# Fitting a Minibinder to a Polar, Positively Charged Surface

How does a protein grip a surface that is already comfortable in water? Our target, a bacterial helix-turn-helix protein, presents a site rich in arginine, lysine and serine. A binder that covers such groups must replace the hydrogen bonds they lose and accommodate their charges.

Target sequence: MLISHIGDLIKKSPYKREYIQDYMGVSRNTLSSWCSGKHSPKMEDAHKLADLLEVSIDDLYTYKREE

Starting minibinder, 94 residues: SLKDFAPSDQDIQDVLDVLKKQGKTVDDLKTPDDILNLAYDTYANKTGKPASDEAQEAAVEFYYDNGISDQDIKDNAAEIVATLVRFILAFENQ

Structure prediction before any mutation:
């Protein structure tokens, strides 16, 4: 199971969601799906987002082994 | 599920009224974004305040968890939007 930290990281950042949407070239609902973890960015977008937020790509998610 | 948030005829009419104010018809609603964004606009028109980021996140999750197809949008767009508005109202009142 993949737990998204994208929403929390965005809240801590100096950027408003609208700026991140424009920078990443995605709709508000795509960004919301990344924040909830319902969808994940593809790897290029994950790297671009991590770079913008000044975090490691490993900070975007926690993987939990499923039972 | 969608059944837990079944809209009334008035709920559907509220959606249609917002569409009309936007100069659109149900035939303009083709994508998940079209549906979700109209739900946010209808919620804001109804309550006088925007849906929170958290409510939008929950609405997107609810939308995709219910497996809404392109054909469902074509056949039932206004009802689907109204269902999402009821979901957002319930989420915000917790």
């Amino acid at each position: 199971m993949l737990i998204s930290h994208i929403g929390d990281l965005i809240k801590k950042s100096p950027y408003k969601r609208e700026y991140i949407q424009d920078y990443m070239g995605v709709s508000r609902n795509t960004l919301s799906s990344w924040c909830s973890g319902k969808h994940s960015p593809k790897m290029e977008d994950a790297h671009k987002l991590a770079d913008l937020l000044e975090v490691s790509i490993d900070d975007l998610y926690t993987y939990k082994r499923e039972e | 599920s969608l059944k837990d948030f079944a809209p009334s005829d008035q709920d559907i009419q509220d959606v249609l009224d917002v569409l009309k104010k936007q100069g659109k018809t149900v035939d303009d609603l083709k994508t998940p974004d079209d549906i979700l964004n109209l739900a946010y606009d209808t919620y804001a028109n109804k309550t006088g305040k925007p849906a929170s980021d958290e409510a939008q996140e929950a609405a997107v999750e609810f939308y995709y968890d219910n497996g809404i197809s392109d054909q469902d949008i074509k056949d039932n767009a206004a009802e689907i939007v109204a269902t999402l508005v009821r979901f957002i109202l319930a989420f915000e009142n917790q």

Every structure and outcome here is a computed prediction, untested by experiment.

At the start, the binder's helix 2 gathers Asp33, Leu36, Asn37 and Tyr40 around target Asn29. On its helix 3, Val60 rests against target Asn29, Ser32 and Ser33, while Tyr64 and Asp65 meet target Lys38. Each variant adds mutations to the incumbent, the best binder design so far.

## Variant 1

If the starting design acquires Asp33Glu/Tyr40Arg/Glu54Gly, which way does binding move?

Prediction: Sharply downward, most likely, so the start remains the incumbent.

Binder Asp33 and Tyr40 both hydrogen-bond to target Asn29, while Glu54 has no steady partner. The variant cannot be docked reliably. Disturbing those bonds may be responsible, though glycine can also destabilize a helix.

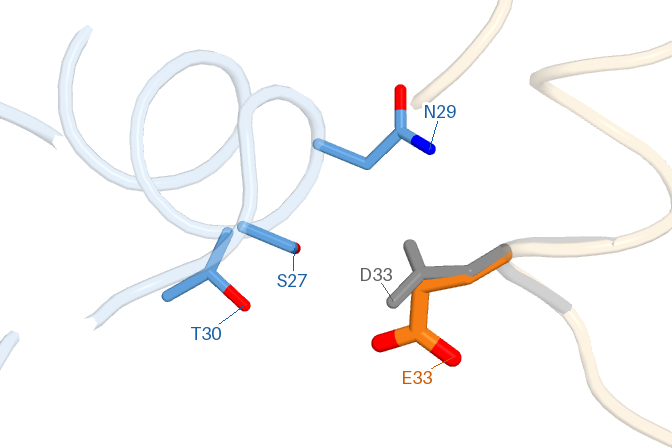
Asp33Glu overlaid on the earlier pose near target Ser27, Asn29 and Thr30, with the old side chain gray, the new orange and target residues blue. The close-ups each come from a single predicted structure, whose polar contacts are dashed; the description keeps to bonds found in a majority of the models.

## Variant 2

Does the Asp33Phe/Tyr64Ile variant hold the target more tightly?

Prediction: Seemingly not; its grip loosens greatly, and we discard it.

No dependable bound arrangement emerges. Phenylalanine cannot reproduce binder Asp33's hydrogen bonds to target Ser27 and Asn29, and isoleucine lacks the ring that Tyr64 lays against target Lys38 and His39. Either could matter.

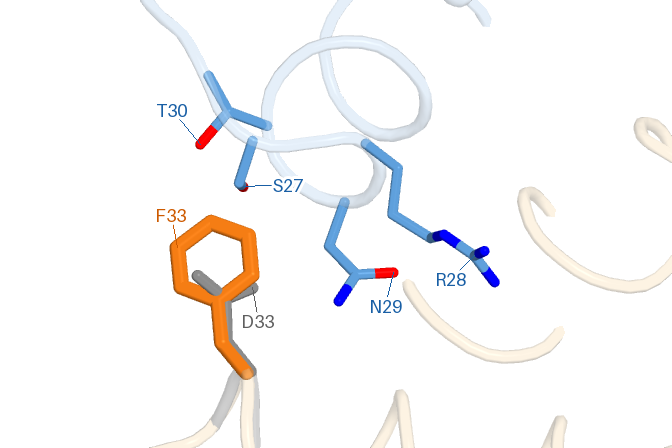
Asp33Phe overlaid on the earlier pose, near target Ser27 and Asn29.

## Variant 3

How would Asp53Tyr/Glu57Asp change the binder's engagement with the target?

Prediction: It strengthens engagement, and this variant becomes the incumbent.

On helix 3, Glu57 only grazes target Arg17 and Ser32, whereas the shorter Asp57 forms a salt bridge with the first and a hydrogen bond with the second. Tyr53, replacing an unengaged aspartate, leans on target Arg17 and hydrogen-bonds to Glu18. Together these gains apparently outweigh some lost contact along helix 2.

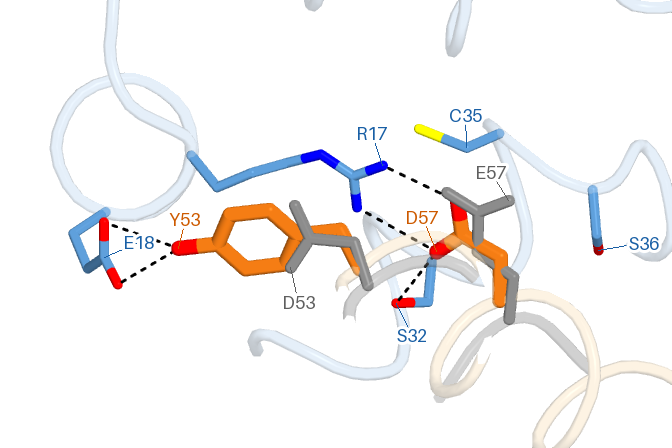
Asp53Tyr/Glu57Asp with target Arg17, Glu18 and Ser32.

## Variant 4

Suppose the incumbent acquires Glu54Asp. Where does binding go?

Prediction: Upward, most likely, and we carry the mutation forward.

Either acid at this helix 3 position forms a salt bridge with target Lys11, so the contacts do not explain the gain. Perhaps the shorter side chain gives up less freedom on binding.

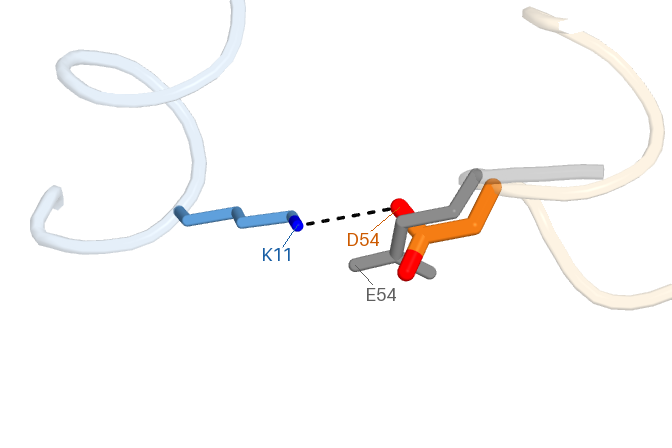
Glu54Asp with target Lys11.

## Variant 5

Does Tyr40Trp/Gln56Arg tighten the binder's hold?

Prediction: Seemingly not; the hold is far looser, and the incumbent stays.

Binder Gln56 merely brushes target Arg28, but Arg56 puts a like charge beside it. Trp40 keeps the hydrogen bond to target Asn29, yet both it and Val60 lose their packing against that residue. Repulsion and poorer fit may both contribute.

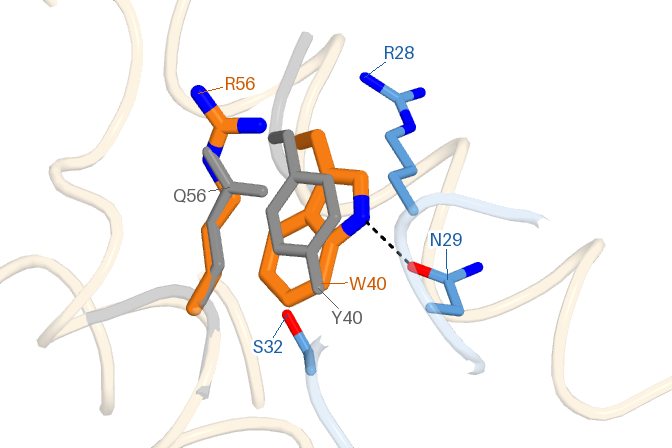
Tyr40Trp/Gln56Arg with target Arg28, Asn29 and Ser32.

## Variant 6

What would Tyr53Leu/Asp57Val do to engagement?

Prediction: It weakens engagement, so neither mutation is kept.

Leu53 still touches target Arg17 but cannot hydrogen-bond to Glu18. Val57 nestles against target Ser32, Cys35 and Ser36, giving up aspartate's salt bridge and hydrogen bond. Nonpolar contact seems a poor exchange for these polar partnerships.

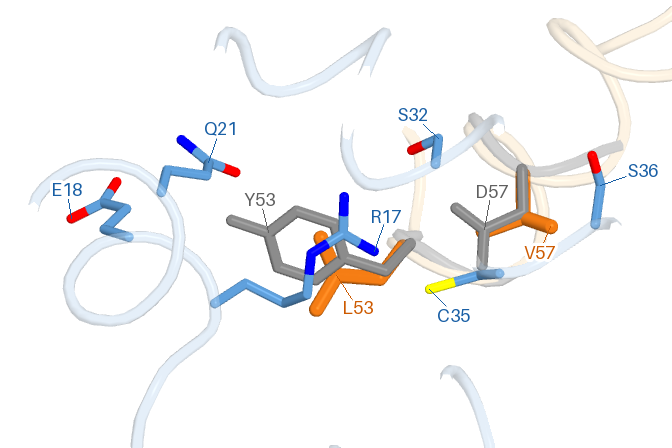
Tyr53Leu/Asp57Val with target Arg17, Glu18, Ser32, Cys35 and Ser36.

## Variant 7

With Asp33Asn/Asp57Leu, in which direction would binding move?

Prediction: Far downward, most likely; the incumbent stands.

The variant finds no trustworthy placement. Asparagine might preserve binder Asp33's hydrogen bond to target Asn29, but leucine cannot form Asp57's salt bridge with target Arg17. Removing two negative charges may also reduce attraction to this basic site.

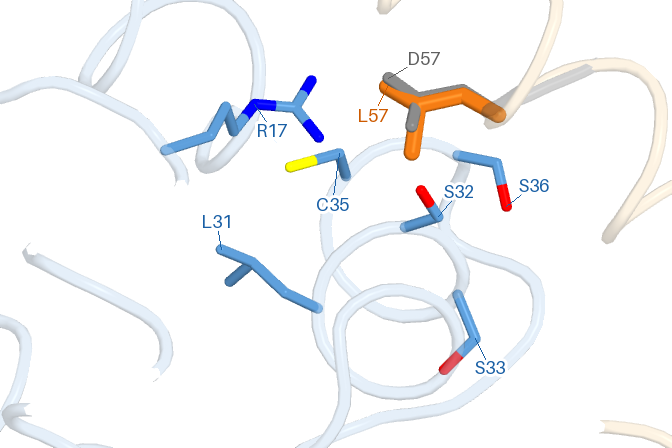
Asp57Leu overlaid on the earlier pose, near target Arg17 and Ser32.

## Variant 8

Does Asp57Gln alone give a firmer grip?

Prediction: Seemingly not; the grip slackens greatly, and aspartate stays.

Gln57 hydrogen-bonds to target Ser32, including its backbone, but the salt bridge to Arg17 disappears. Binder Tyr53 also leaves target Arg17 and Glu18 for Arg28. This single mutation suggests that neutral hydrogen bonding cannot replace a short, well-placed acid.

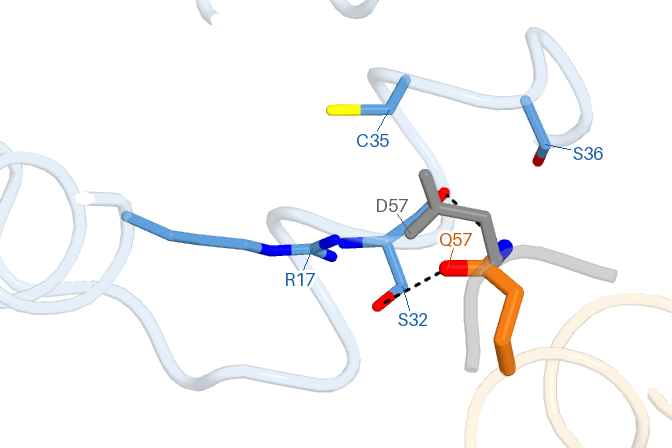
Asp57Gln with target Arg17 and Ser32.

## Variant 9

How would Asn37Asp affect engagement?

Prediction: It leaves engagement about unchanged, and we retain asparagine.

In the incumbent, Asn37 on helix 2 hydrogen-bonds to target Arg28 and Asn29. Aspartate turns the first interaction into a salt bridge and keeps the second. The cost of stripping water from a charge may cancel the benefit.

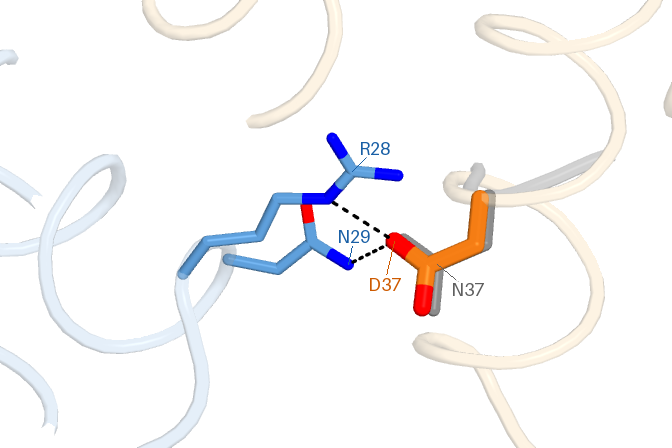
Asn37Asp with target Arg28 and Asn29.

## Variant 10

Imagine the incumbent with Asp57Glu/Tyr64Lys. Which way does binding shift?

Prediction: Steeply downward, most likely, so we keep neither mutation.

No convincing complex forms. Glutamate lengthens the acid paired with target Arg17, while lysine replaces the ring against target Lys38 and His39 with a positive charge. Mismatched reach and repulsion are both plausible causes.

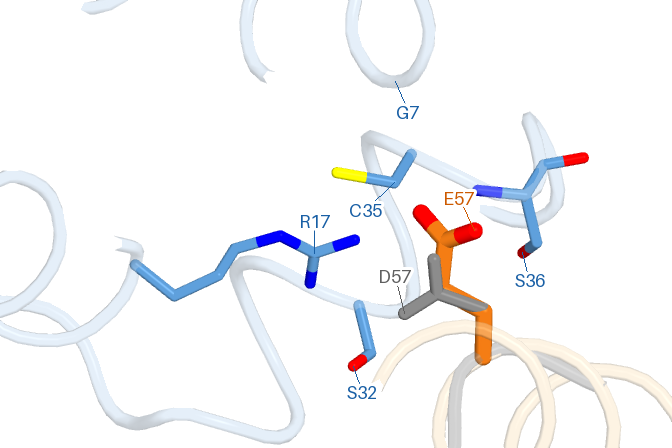
Asp57Glu overlaid on the earlier pose, near target Arg17 and Ser32.

## Variant 11

Does the Tyr40Ala variant cling more tightly?

Prediction: Seemingly not; its grip loosens drastically, and tyrosine remains.

Binder Tyr40 lies against target Arg28 and Asn29 and hydrogen-bonds to the latter. Alanine removes both ring and hydroxyl, leaving no reliable binding geometry. Here we can assign the loss to one position.

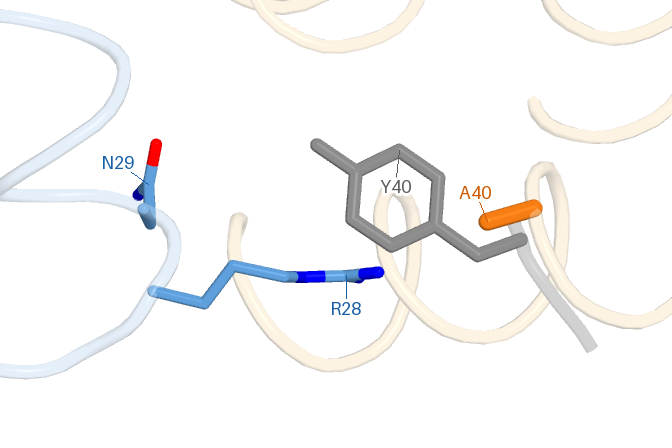
Tyr40Ala with target Arg28 and Asn29.

## Variant 12

How would engagement respond to Asn37Gln/Tyr53Trp/Val60Tyr?

Prediction: It weakens severely, and the incumbent holds.

All three mutations enlarge interface side chains, and the variant's position on the target becomes uncertain. Binder Val60 fits against target Asn29, Ser32 and Ser33, where tyrosine might be crowded, though we cannot separate the three effects.

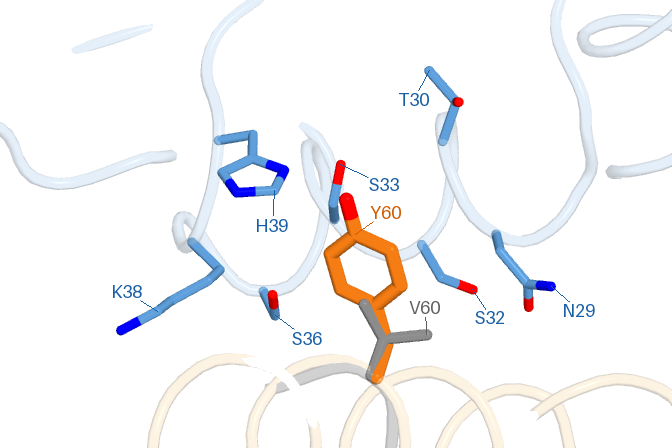
Val60Tyr overlaid on the earlier pose, near target Asn29, Ser32 and Ser33.

## Variant 13

If the incumbent takes on Asp34Gln/Tyr53Asp/Glu61Ala, where does binding head?

Prediction: Upward, most likely, and all three mutations carry forward.

Binder Glu61 only skims target Ser36, whereas Ala61 settles against target Lys38, on which binder Asp65 now also packs. Asp53 keeps contact with target Arg17 but loses the bond to Glu18, and position 34 has no steady partner either way. Closer packing around Lys38 may explain the gain.

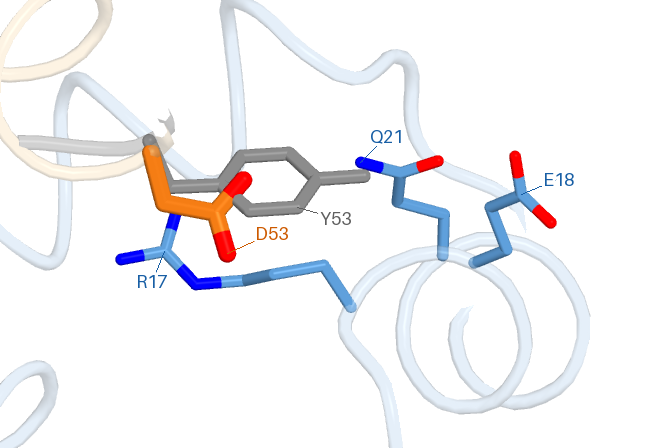
Tyr53Asp with target Arg17, Glu18 and Gln21.

## Variant 14

Does Gln34Asp/Lys49Glu/Asp53Tyr secure a tighter hold?

Prediction: Seemingly not; the hold stays similar, and the incumbent remains.

Tyr53 regains its hydrogen bond to target Glu18, while binder Ala61 loses contact with target Lys38. Binder positions 34 and 49 remain unengaged. Restoring Asp34 and Tyr53 with so little effect hints that Glu61Ala drives the preceding gain, although Lys49Glu clouds the comparison.

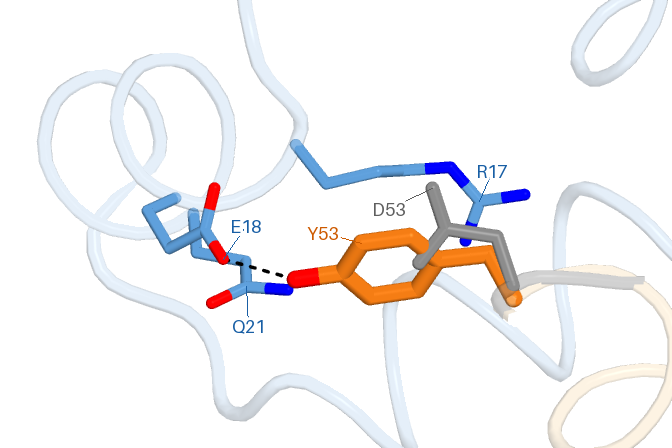
Asp53Tyr with target Arg17, Glu18 and Gln21.

## Variant 15

Which direction would binding take with Asn37Tyr/Val60Thr?

Prediction: Far downward, most likely, so we set the variant aside.

It has no well-defined docking. Tyrosine may be too bulky where binder Asn37 hydrogen-bonds to target Asn29. Threonine resembles valine in shape but brings a hydroxyl to Val60's packing site, where it might lack a partner.

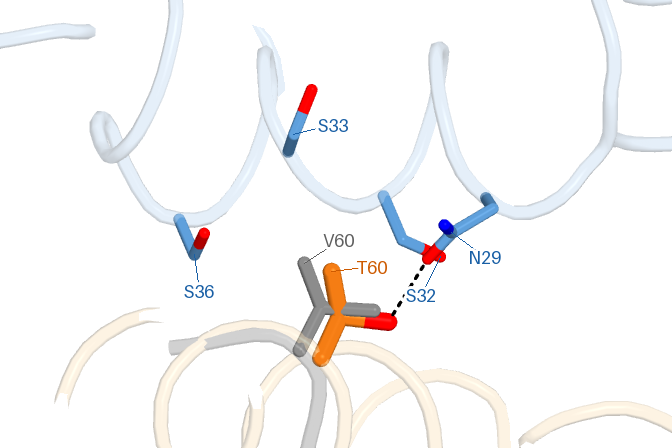
Val60Thr overlaid on the earlier pose, near target Asn29, Ser32 and Ser33.

## Variant 16

How would Leu36Val/Asp53Glu alter engagement?

Prediction: It weakens engagement greatly, and the incumbent stays.

Binder Leu36 touches target Asn29, and the shorter valine loses that contact. Glu53 meets target Arg17 as aspartate does. Suspicion therefore falls on position 36, although its mutation is not tested alone.

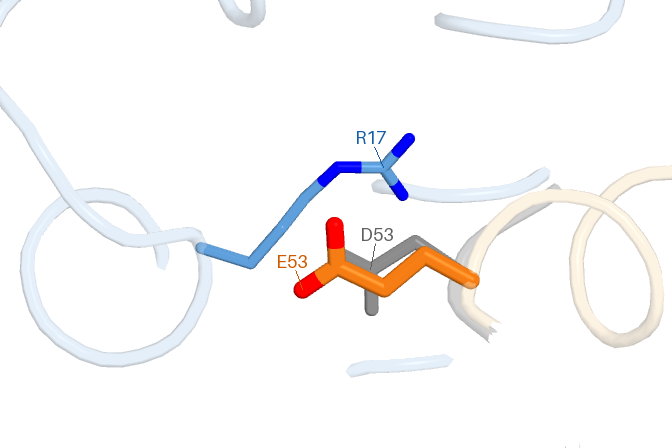
Asp53Glu with target Arg17.

## Variant 17

Does the Leu36His/Tyr40Leu variant grip more firmly?

Prediction: Seemingly not; its grip is far weaker, and it is dropped.

His36 trades packing for a hydrogen bond to target Asn29, and Leu40 still touches target Arg28. However, binder positions 33, 37 and 40 all lose their hydrogen bonds to Asn29, and Val60 loses contact with it. New bonds apparently cannot compensate for disrupting this network.

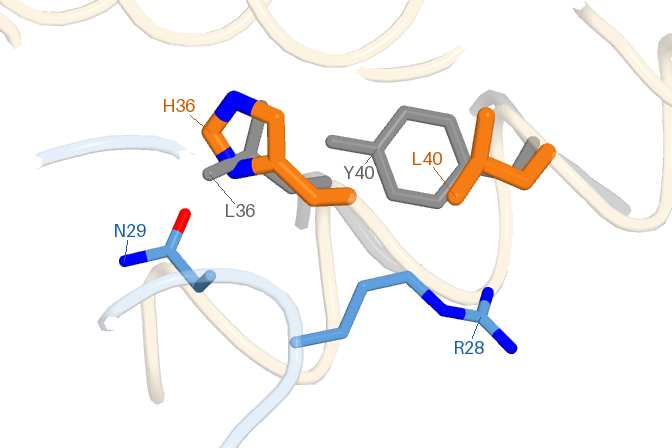
Leu36His/Tyr40Leu with target Arg28 and Asn29.

## Variant 18

Suppose we introduce Tyr40Arg/Val60Ser/Asp65Tyr. Which way does binding go?

Prediction: Sharply downward, most likely, leaving the incumbent in place.

No credible placement emerges, so we reason from the old contacts. Arginine brings positive charge toward target Arg28, serine shrinks the side chain facing target Ser32 and Ser33, and tyrosine cannot keep binder Asp65's salt bridge with target Lys38.

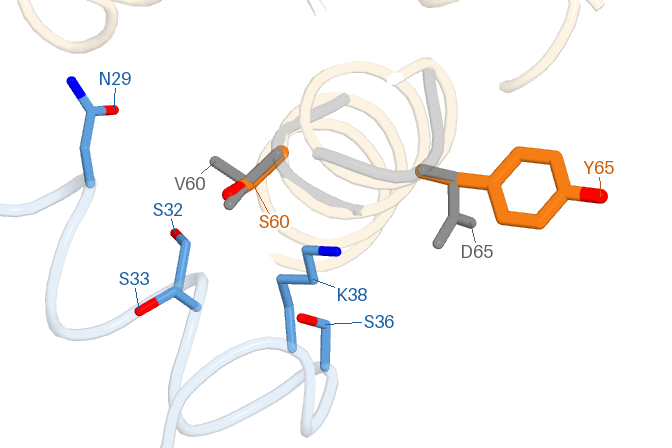
Val60Ser/Asp65Tyr overlaid on the earlier pose, near target Ser32, Ser33 and Lys38.

## Variant 19

What does Asp33Leu/Asp57Ala do to engagement?

Prediction: It weakens engagement drastically, and neither mutation is adopted.

The binder gives up the carboxylates that meet target Asn29, Arg17 and Ser32, and its docking becomes unreliable. Nonpolar replacements probably leave those target groups poorly satisfied.

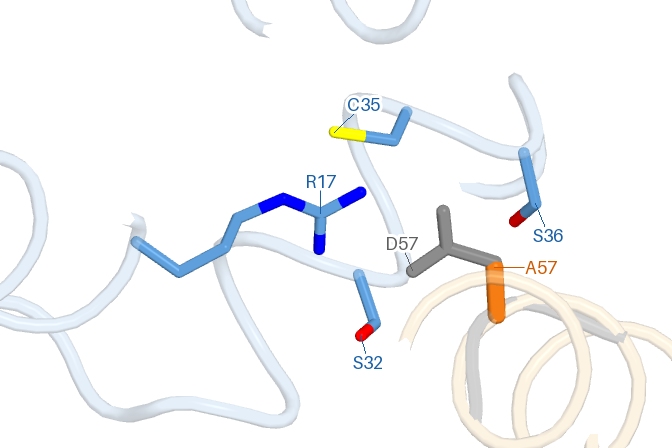
Asp57Ala overlaid on the earlier pose, near target Arg17 and Ser32.

## What does this target want from a binder?

The best design is variant 13, predicted to bind far better than the start, with a confidently modelled interface. Its net mutations are Asp34Gln/Glu54Asp/Glu57Asp/Glu61Ala.

Final sequence: SLKDFAPSDQDIQDVLDVLKKQGKTVDDLKTPDQILNLAYDTYANKTGKPASDDAQDAAVAFYYDNGISDQDIKDNAAEIVATLVRFILAFENQ

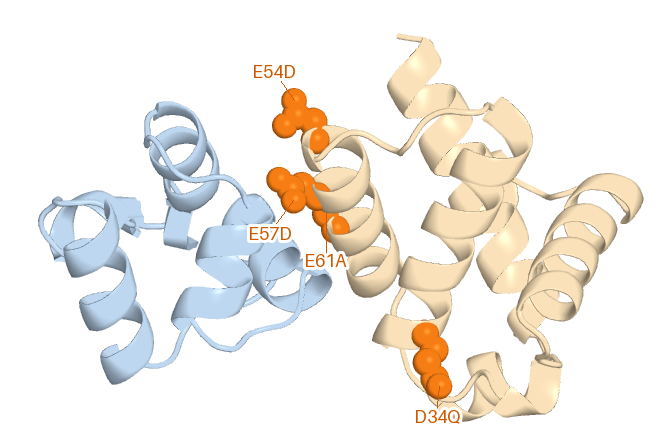
The final complex, with the target pale blue, the binder pale orange and side chains that differ from the start as orange spheres.

On binder helix 2, the predictions favor a close-fitting network around target Asn29: hydrogen bonds from Asp33 and from asparagine or aspartate at 37, packing from Leu36, and a tyrosine at 40 that also covers target Arg28.

On binder helix 3, they favor short acids facing positive charges: Asp54 with target Lys11, Asp57 with target Arg17, and Asp65 with target Lys38. Compact Val60, small Ala61 and aromatic Tyr64 supply packing, while position 53 accepts aspartate or tyrosine. The evidence is clearest at positions 37, 40, 54 and 57, which are each mutated alone.

The predictions argue against variants that put positive charge beside target Arg28 or Lys38, alter Val60, remove the ring at 40, or replace Asp57 with a longer or neutral side chain.